# Substitutions in a nanobody against Georgenia glutaredoxin

Target, glutaredoxin from Georgenia (possibly one domain of the protein): MSTSPARVTVVTAPGCPFYAGVVNTLDKLAERHDLTVIEVLAQTPEGMVLVDEFRPAMMPLVLVDGVYFSEGVLPAERLEQRLAETRSA

Starting nanobody (VHH): QVQLVESGGGLVQAGGSLRLSCGASGTIINIVRLGWYRQASGKQRELVASIYRDGNTEYADSVKGRFTISRDNAKNTVYLQMNSLKPEDTAVYYCKATIRRGNERLYYWGQGTQVTVSS

Predicted complex (target, then binder):
Amino acid sequence: MSTSPARVTVVTAPGCPFYAGVVNTLDKLAERHDLTVIEVLAQTPEGMVLVDEFRPAMMPLVLVDGVYFSEGVLPAERLEQRLAETRSA
Amino acid sequence: QVQLVESGGGLVQAGGSLRLSCGASGTIINIVRLGWYRQASGKQRELVASIYRDGNTEYADSVKGRFTISRDNAKNTVYLQMNSLKPEDTAVYYCKATIRRGNERLYYWGQGTQVTVSS
């Protein structure tokens, strides 16, 4: 394997209205980019650490390779640009 | 790992029908979405149809009423029934699986099967 996929972490709560849209966007981006999606519930120990660190005002919280990216609605075009800039093969 | 194998492509006359199959094999897997995509020469790959584990389906507008997606969960197999085929449906058809492994979503593609619709 010559490169590792981008790790996109999605921290969410049950019933979050933006969750489905975020996941659908990521599934679509995976058609053109090498990525893995890690889903974390905010009430788990792992999720609570992330919420405490990043203090999002909205769910879902989205991280790319551990770095804050967005919260709430996922800005698909901005993420795609970020993925293209940080991945070389 | 997971492997997807498409079958059922071929040459067919306009107005005809084909049924594509995609079998998933490998480690016991939790498939949350199975889909068919197509890529015509010189064009970007586009979604044709997808089906979720709960049975909900999506279709591209260009195929609604003509194509039907279905799955057999016991066999980890997805089907695309293509009726009333048009030359514009000519493309390589790809199967894609979205699976969950633990807390990860992973994406797998098949190798593609050619569908050619002659006028």

The site comprised the target's helical residues V23, L26, D27, A30 and E31 and its strand residues R7 and L35 through V40. Numbering is sequential along each chain and follows no antibody scheme. All structures were computer models, and the effects on binding were predicted from them rather than measured.

In the starting model, CDR3 supplied most of the contacts. Its R105 packed against target V23, V37 and E39, formed salt bridges with D27 and E39, and paired its backbone with that of V37. Binder Y107 hydrogen-bonded to target D27 and lay against D27, A30, L35 and V37. Along the target strand, binder L106 rested on T36, while binder N103 and R100 met E39 through a backbone hydrogen bond and a salt bridge, respectively.

On the helix, binder K96 hydrogen-bonded to the backbone of target D27, and R33 in CDR1 formed a salt bridge with its side chain. Framework residues Y37 and W109 packed against target E31, with Y37 adding a hydrogen bond.

Each step was made from, and compared with, the best design so far, called the reference. Substitutions always refer to the nanobody.

## Step 1: R100S+R105N+L106V

R100S+R105N+L106V was predicted to impair binding severely. The variant could not be placed on the target with confidence, so its contacts were unknown. It lacked both arginines that had paired with target E39, including the one that also reached D27 and V23, and had a shorter side chain where leucine had covered T36. Lost charge and reach were plausible causes, but no single substitution could be blamed. The starting design remained the reference.

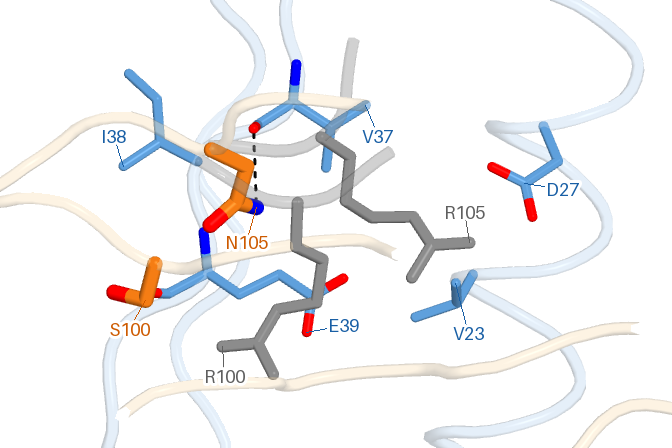
R105N and R100S near target V23, D27, V37, I38 and E39, with old side chains in gray, new ones in orange and target residues in blue. In every panel, a dashed line is a polar contact in that particular model; only those that persist from model to model count as bonds in the text.

## Step 2: T98K

T98K ranked worse and was dropped. This CDR3 threonine had only grazed target D27, and the lysine variant gave no reliable binding geometry. Although lysine complements aspartate in charge, its long side chain may have crowded a spot already served by binder R33, R105 and Y107.

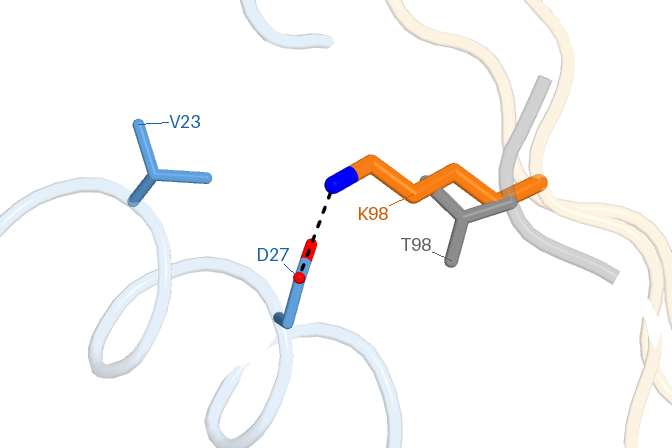
T98K with target V23 and D27.

## Step 3: N30I

N30I was predicted to improve binding and became the reference. Neither asparagine nor isoleucine at this CDR1 position touched the target consistently, and the only change elsewhere was that binder R105 stopped packing against target E39. The contacts did not explain the gain, which may have come indirectly from the loop's shape.

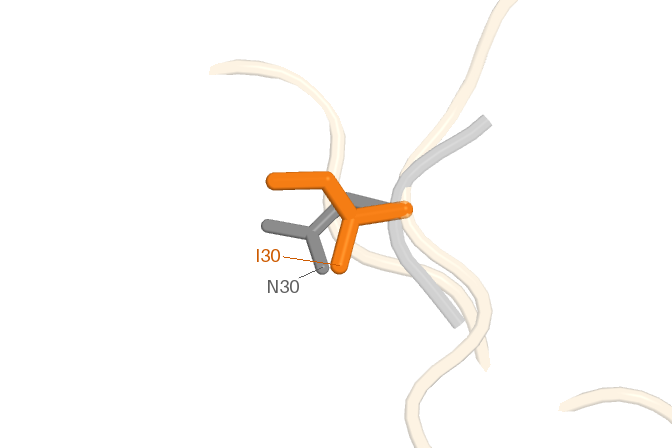
N30I, with no target residue close enough to be drawn.

## Step 4: T98V+R105K

Predicted affinity was much lower with T98V+R105K, and the pair was discarded. No dependable model of the complex emerged. Valine kept the shape of the threonine beside target D27 but lacked its hydroxyl. Lysine kept the charge at position 105 but lacked the broad guanidinium group that had bridged target D27 and E39. Charge alone may therefore have been insufficient there, although T98V could also have been responsible.

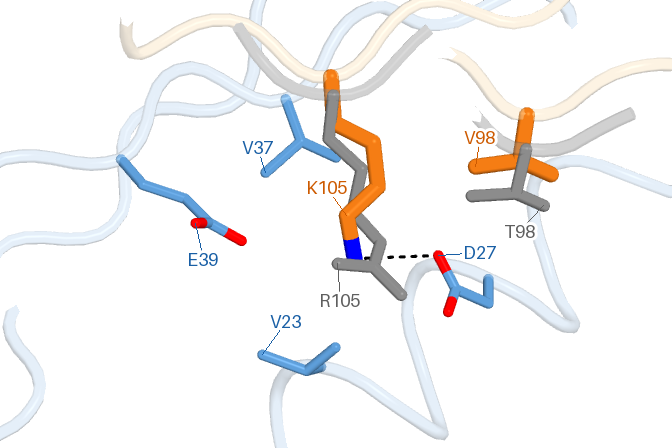
R105K and T98V with target V23, D27, V37 and E39.

## Step 5: I29V

I29V was predicted to be tolerated, with no clear gain, so the reference kept isoleucine. Neither side chain made lasting contact with the target, consistent with the small effect of removing one carbon from this part of CDR1.

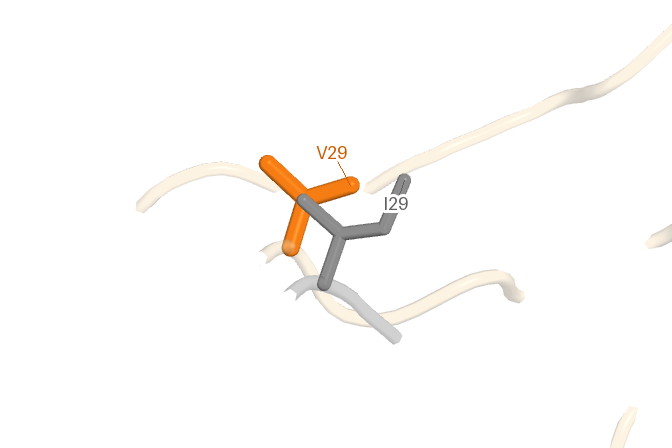
I29V, with no target residue within drawing range.

## Step 6: L106S+Y107E

L106S+Y107E was predicted to be highly damaging and was not kept. The variant's position on the target was uncertain. Serine removed most of the side chain that had lain on target T36. Glutamate replaced the ring that had covered target A30, L35 and V37, and exchanged a hydrogen-bond donor to D27 for a like charge. Both changes seemed poorly suited to this largely nonpolar patch with an acidic edge, though their effects were not separated.

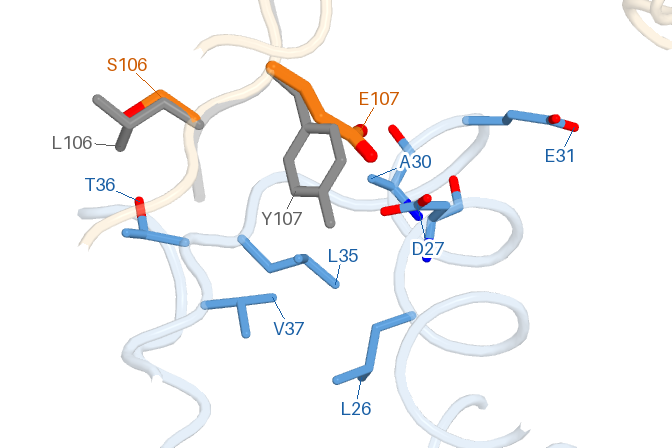
Y107E and L106S, laid onto the earlier design's pose, with target L26, D27, A30, E31, L35, T36 and V37.

## Step 7: R33I+R53S

R33I+R53S was predicted to boost binding, and both substitutions entered the reference. By this point, binder R33 only brushed target D27, no longer showing its initial salt bridge, and isoleucine made similarly light contact. Position 53 in CDR2 had no persistent target contact as arginine or serine. Neither arginine thus had a firm interaction to lose, but no new contact accounted for the gain, and neither substitution could be credited alone.

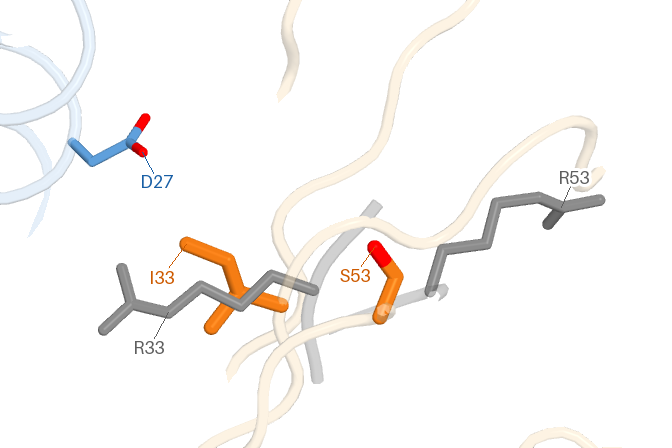
R33I and R53S with target D27.

## Step 8: N56D

N56D was predicted to diminish binding and was set aside. This CDR2 position stayed clear of the target before and after, so direct contacts offered no explanation. Longer-range repulsion between the added negative charge and the acidic site was one possibility.

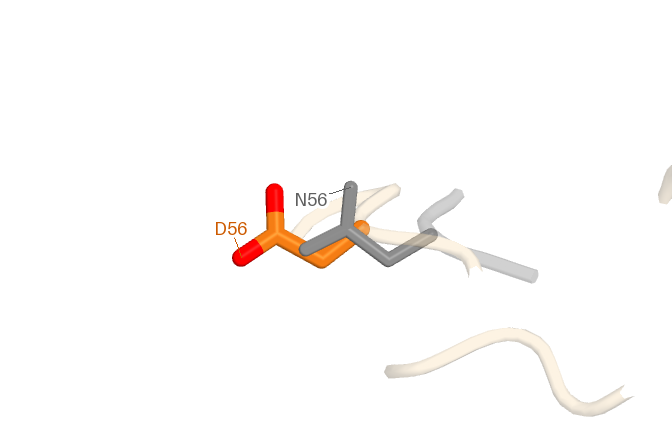
N56D, with no target residue near enough to show.

## Step 9: I99V

I99V ranked about level with the reference, which stayed as it was. Despite lying in CDR3, neither residue engaged the target steadily. Binder framework residue R45 gained a hydrogen bond to the backbone of target E31, but this brought no evident predicted benefit.

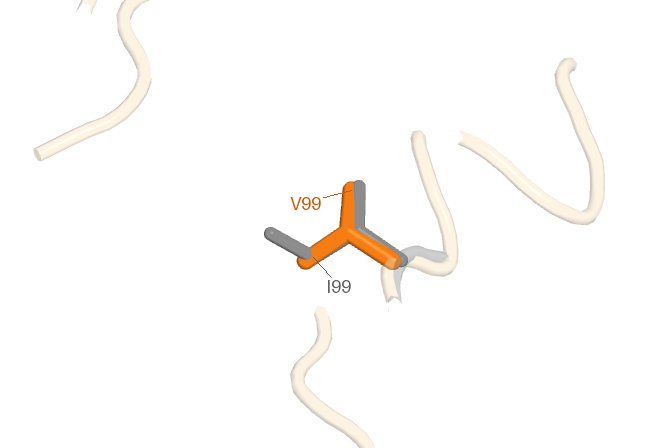
I99V, with no target residue close enough to appear.

## Step 10: T98P+N103D

T98P+N103D ranked far worse and was not carried forward. It yielded no trustworthy arrangement of the two proteins. Proline, replacing the threonine at the edge of target D27, removed a backbone NH and may have distorted CDR3. Binder N103 had made two hydrogen bonds to the backbone of target E39, one from its own backbone and one from its side chain, and aspartate put a negative charge beside that glutamate. Either substitution could have contributed.

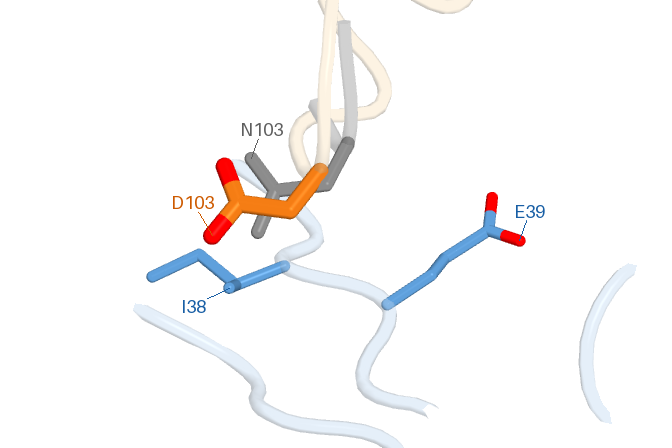
N103D with target I38 and E39.

## Step 11: R105Y+Y107F

R105Y+Y107F was predicted to diminish binding sharply, leaving the reference unchanged. Its contacts could not be modelled with confidence. In the reference, binder R105 held target D27 by a salt bridge, though no longer E39, and binder Y107 held D27 by a hydrogen bond. The pair removed both the positive charge and that hydroxyl. This suggested that aromatic bulk could not stand in for the polar contacts to D27.

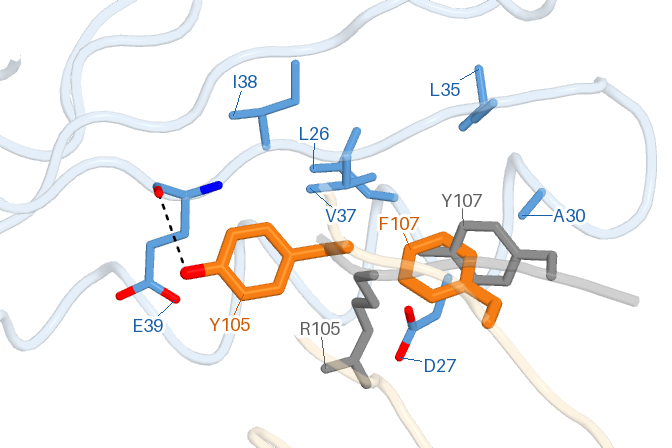
R105Y and Y107F with target L26, D27, A30, L35, V37, I38 and E39.

## Step 12: N103D

With N103D alone, predicted affinity was lower, and asparagine was retained. The backbone pairing with target E39 survived, but the side chain's hydrogen bond to the E39 backbone disappeared. Aspartate lacks the amide donor of asparagine and shares the charge of E39, which probably explained the loss. The penalty was smaller than in step 10, suggesting that T98P had added harm of its own.

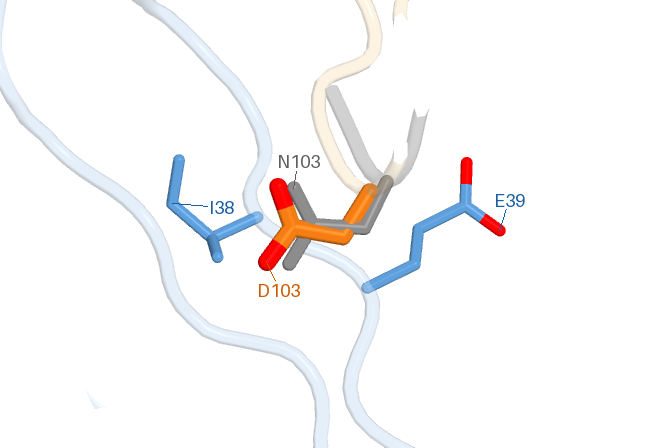
N103D as a single substitution, with target I38 and E39.

## Step 13: N103T+Y107F

N103T+Y107F was predicted to be strongly damaging and was abandoned. No well-defined complex was obtained. Threonine may have been too short to reproduce the side-chain bond to the backbone of target E39. Phenylalanine kept a ring suited to target A30, L35 and V37 but could not hydrogen-bond to D27. Both variants containing Y107F ranked far worse, which pointed to the hydroxyl without isolating its effect.

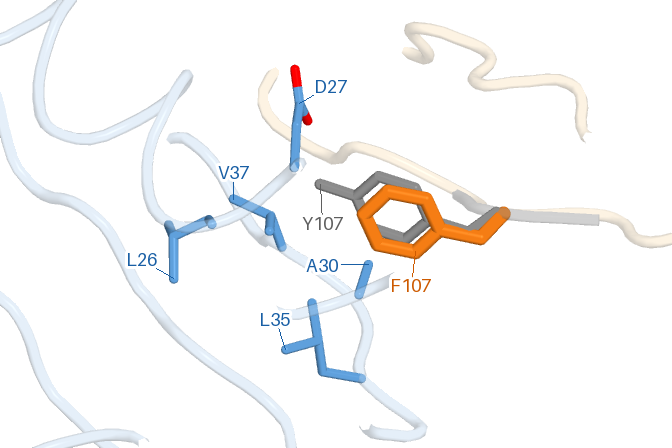
Y107F, laid onto the earlier design's pose, with target L26, D27, A30, L35 and V37.

## Step 14: N56R

N56R left predicted affinity essentially unchanged and was not adopted. Like asparagine, arginine found no stable partner on the target. Since a negative charge here had ranked worse while a positive one gave no gain, simple attraction to the acidic site was at best an incomplete account of this position.

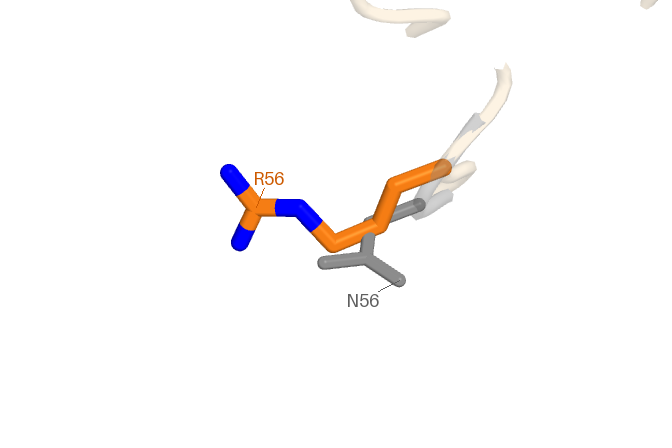
N56R, with no target residue close enough to be drawn.

## Step 15: I33V

I33V was predicted to impair binding, so isoleucine stayed. The shorter valine lost the slight contact with target D27, and a new salt bridge between binder E104 and target R7 did not rescue the design. Position 33 may have needed enough length to reach the helix, as both arginine and isoleucine had, although such a faint contact was weak evidence.

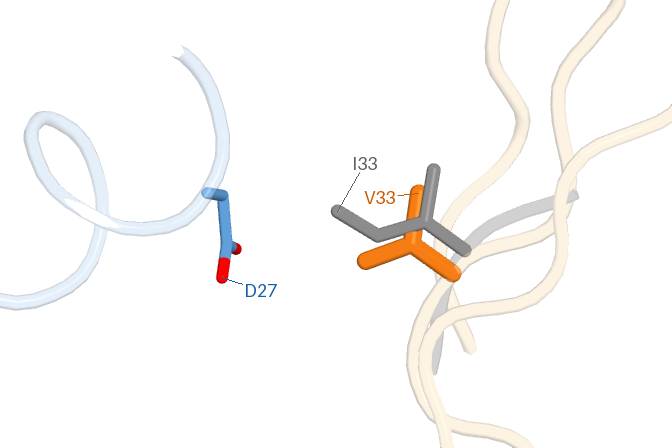
I33V with target D27.

## Step 16: K96I+E104L

K96I+E104L ranked much worse and was rejected. Binder K96 had lightly touched target D27, A30 and E31 in the reference, whereas isoleucine only skimmed E31. Binder E104 had been marginally in contact with target R7 and V37, and leucine instead packed against I38. Despite that nonpolar contact, the pair removed a positive charge near two target acids and a negative charge near R7. Lost charge complementarity was a plausible cause, with each substitution's share unknown.

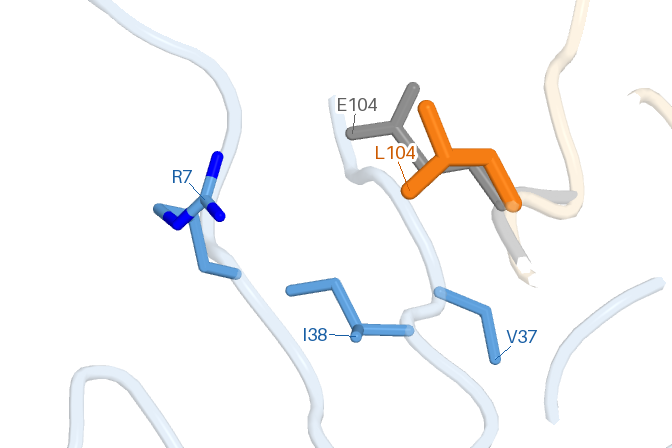
E104L with target R7, V37 and I38.

## Step 17: I28G+L34M+R100E

I28G+L34M+R100E was predicted to be advantageous and became the reference. Positions 28 and 34 in CDR1 had no regular target contact in either form. At position 100, a salt bridge with target E39 gave way to a like charge close to it, which would ordinarily be unfavorable. The contacts therefore did not explain the gain. The CDR1 substitutions may have outweighed a cost from R100E, but none of the three was tested alone.

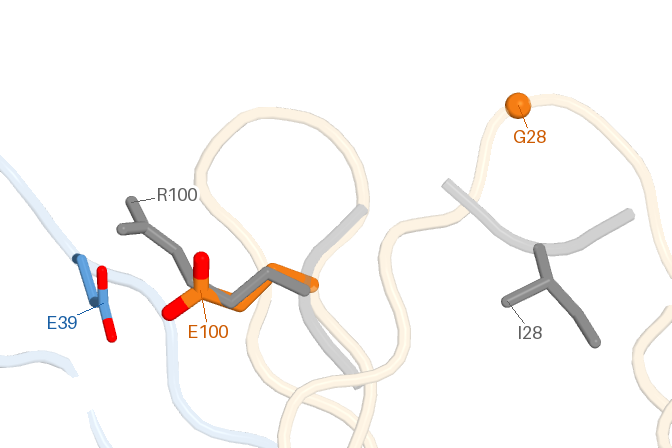
R100E and I28G with target E39.

## The resulting design

The best design came from step 17 and carried I28G+N30I+R33I+L34M+R53S+R100E. It ranked far better than the start, and its interface was predicted with moderate confidence.

Final nanobody: QVQLVESGGGLVQAGGSLRLSCGASGTGIIIVIMGWYRQASGKQRELVASIYSDGNTEYADSVKGRFTISRDNAKNTVYLQMNSLKPEDTAVYYCKATIERGNERLYYWGQGTQVTVSS

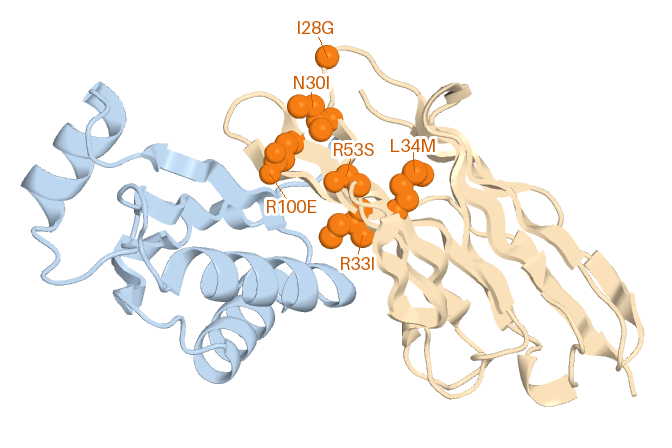
The whole final complex, with the target in pale blue, the binder in pale orange and side chains that differ from the start as orange spheres.

## What the predictions favored at this site

The predictions favored a CDR3 that paired with the target strand while gripping D27 on the helix. Arginine at binder position 105 packed against target V23 and V37, bonded to the V37 backbone and formed a salt bridge with D27. Tyrosine at 107 offered a ring for target A30, L35 and V37 and a hydroxyl for D27. Every variant altering either position ranked far worse, although each also carried another substitution.

Around this core, the preferred binder had asparagine at 103 for the backbone of target E39, leucine at 106 against T36, and lysine at 96 bonded to the D27 backbone. Its E104 packed against target I38 in the final model. Framework Y37 and W109 provided aromatic contacts to target E31 but were never varied.

The predictions argued against aspartate at binder positions 56 and 103, lysine and probably proline at 98, valine in place of isoleucine at 33, and making 96 and 104 nonpolar together. The R100 salt bridge was dispensable in the final combination, though glutamate there was not shown to help. All the predicted gains came with the central CDR3 side chains intact and changes at the margins of the interface or outside it, where contacts alone were a poor guide.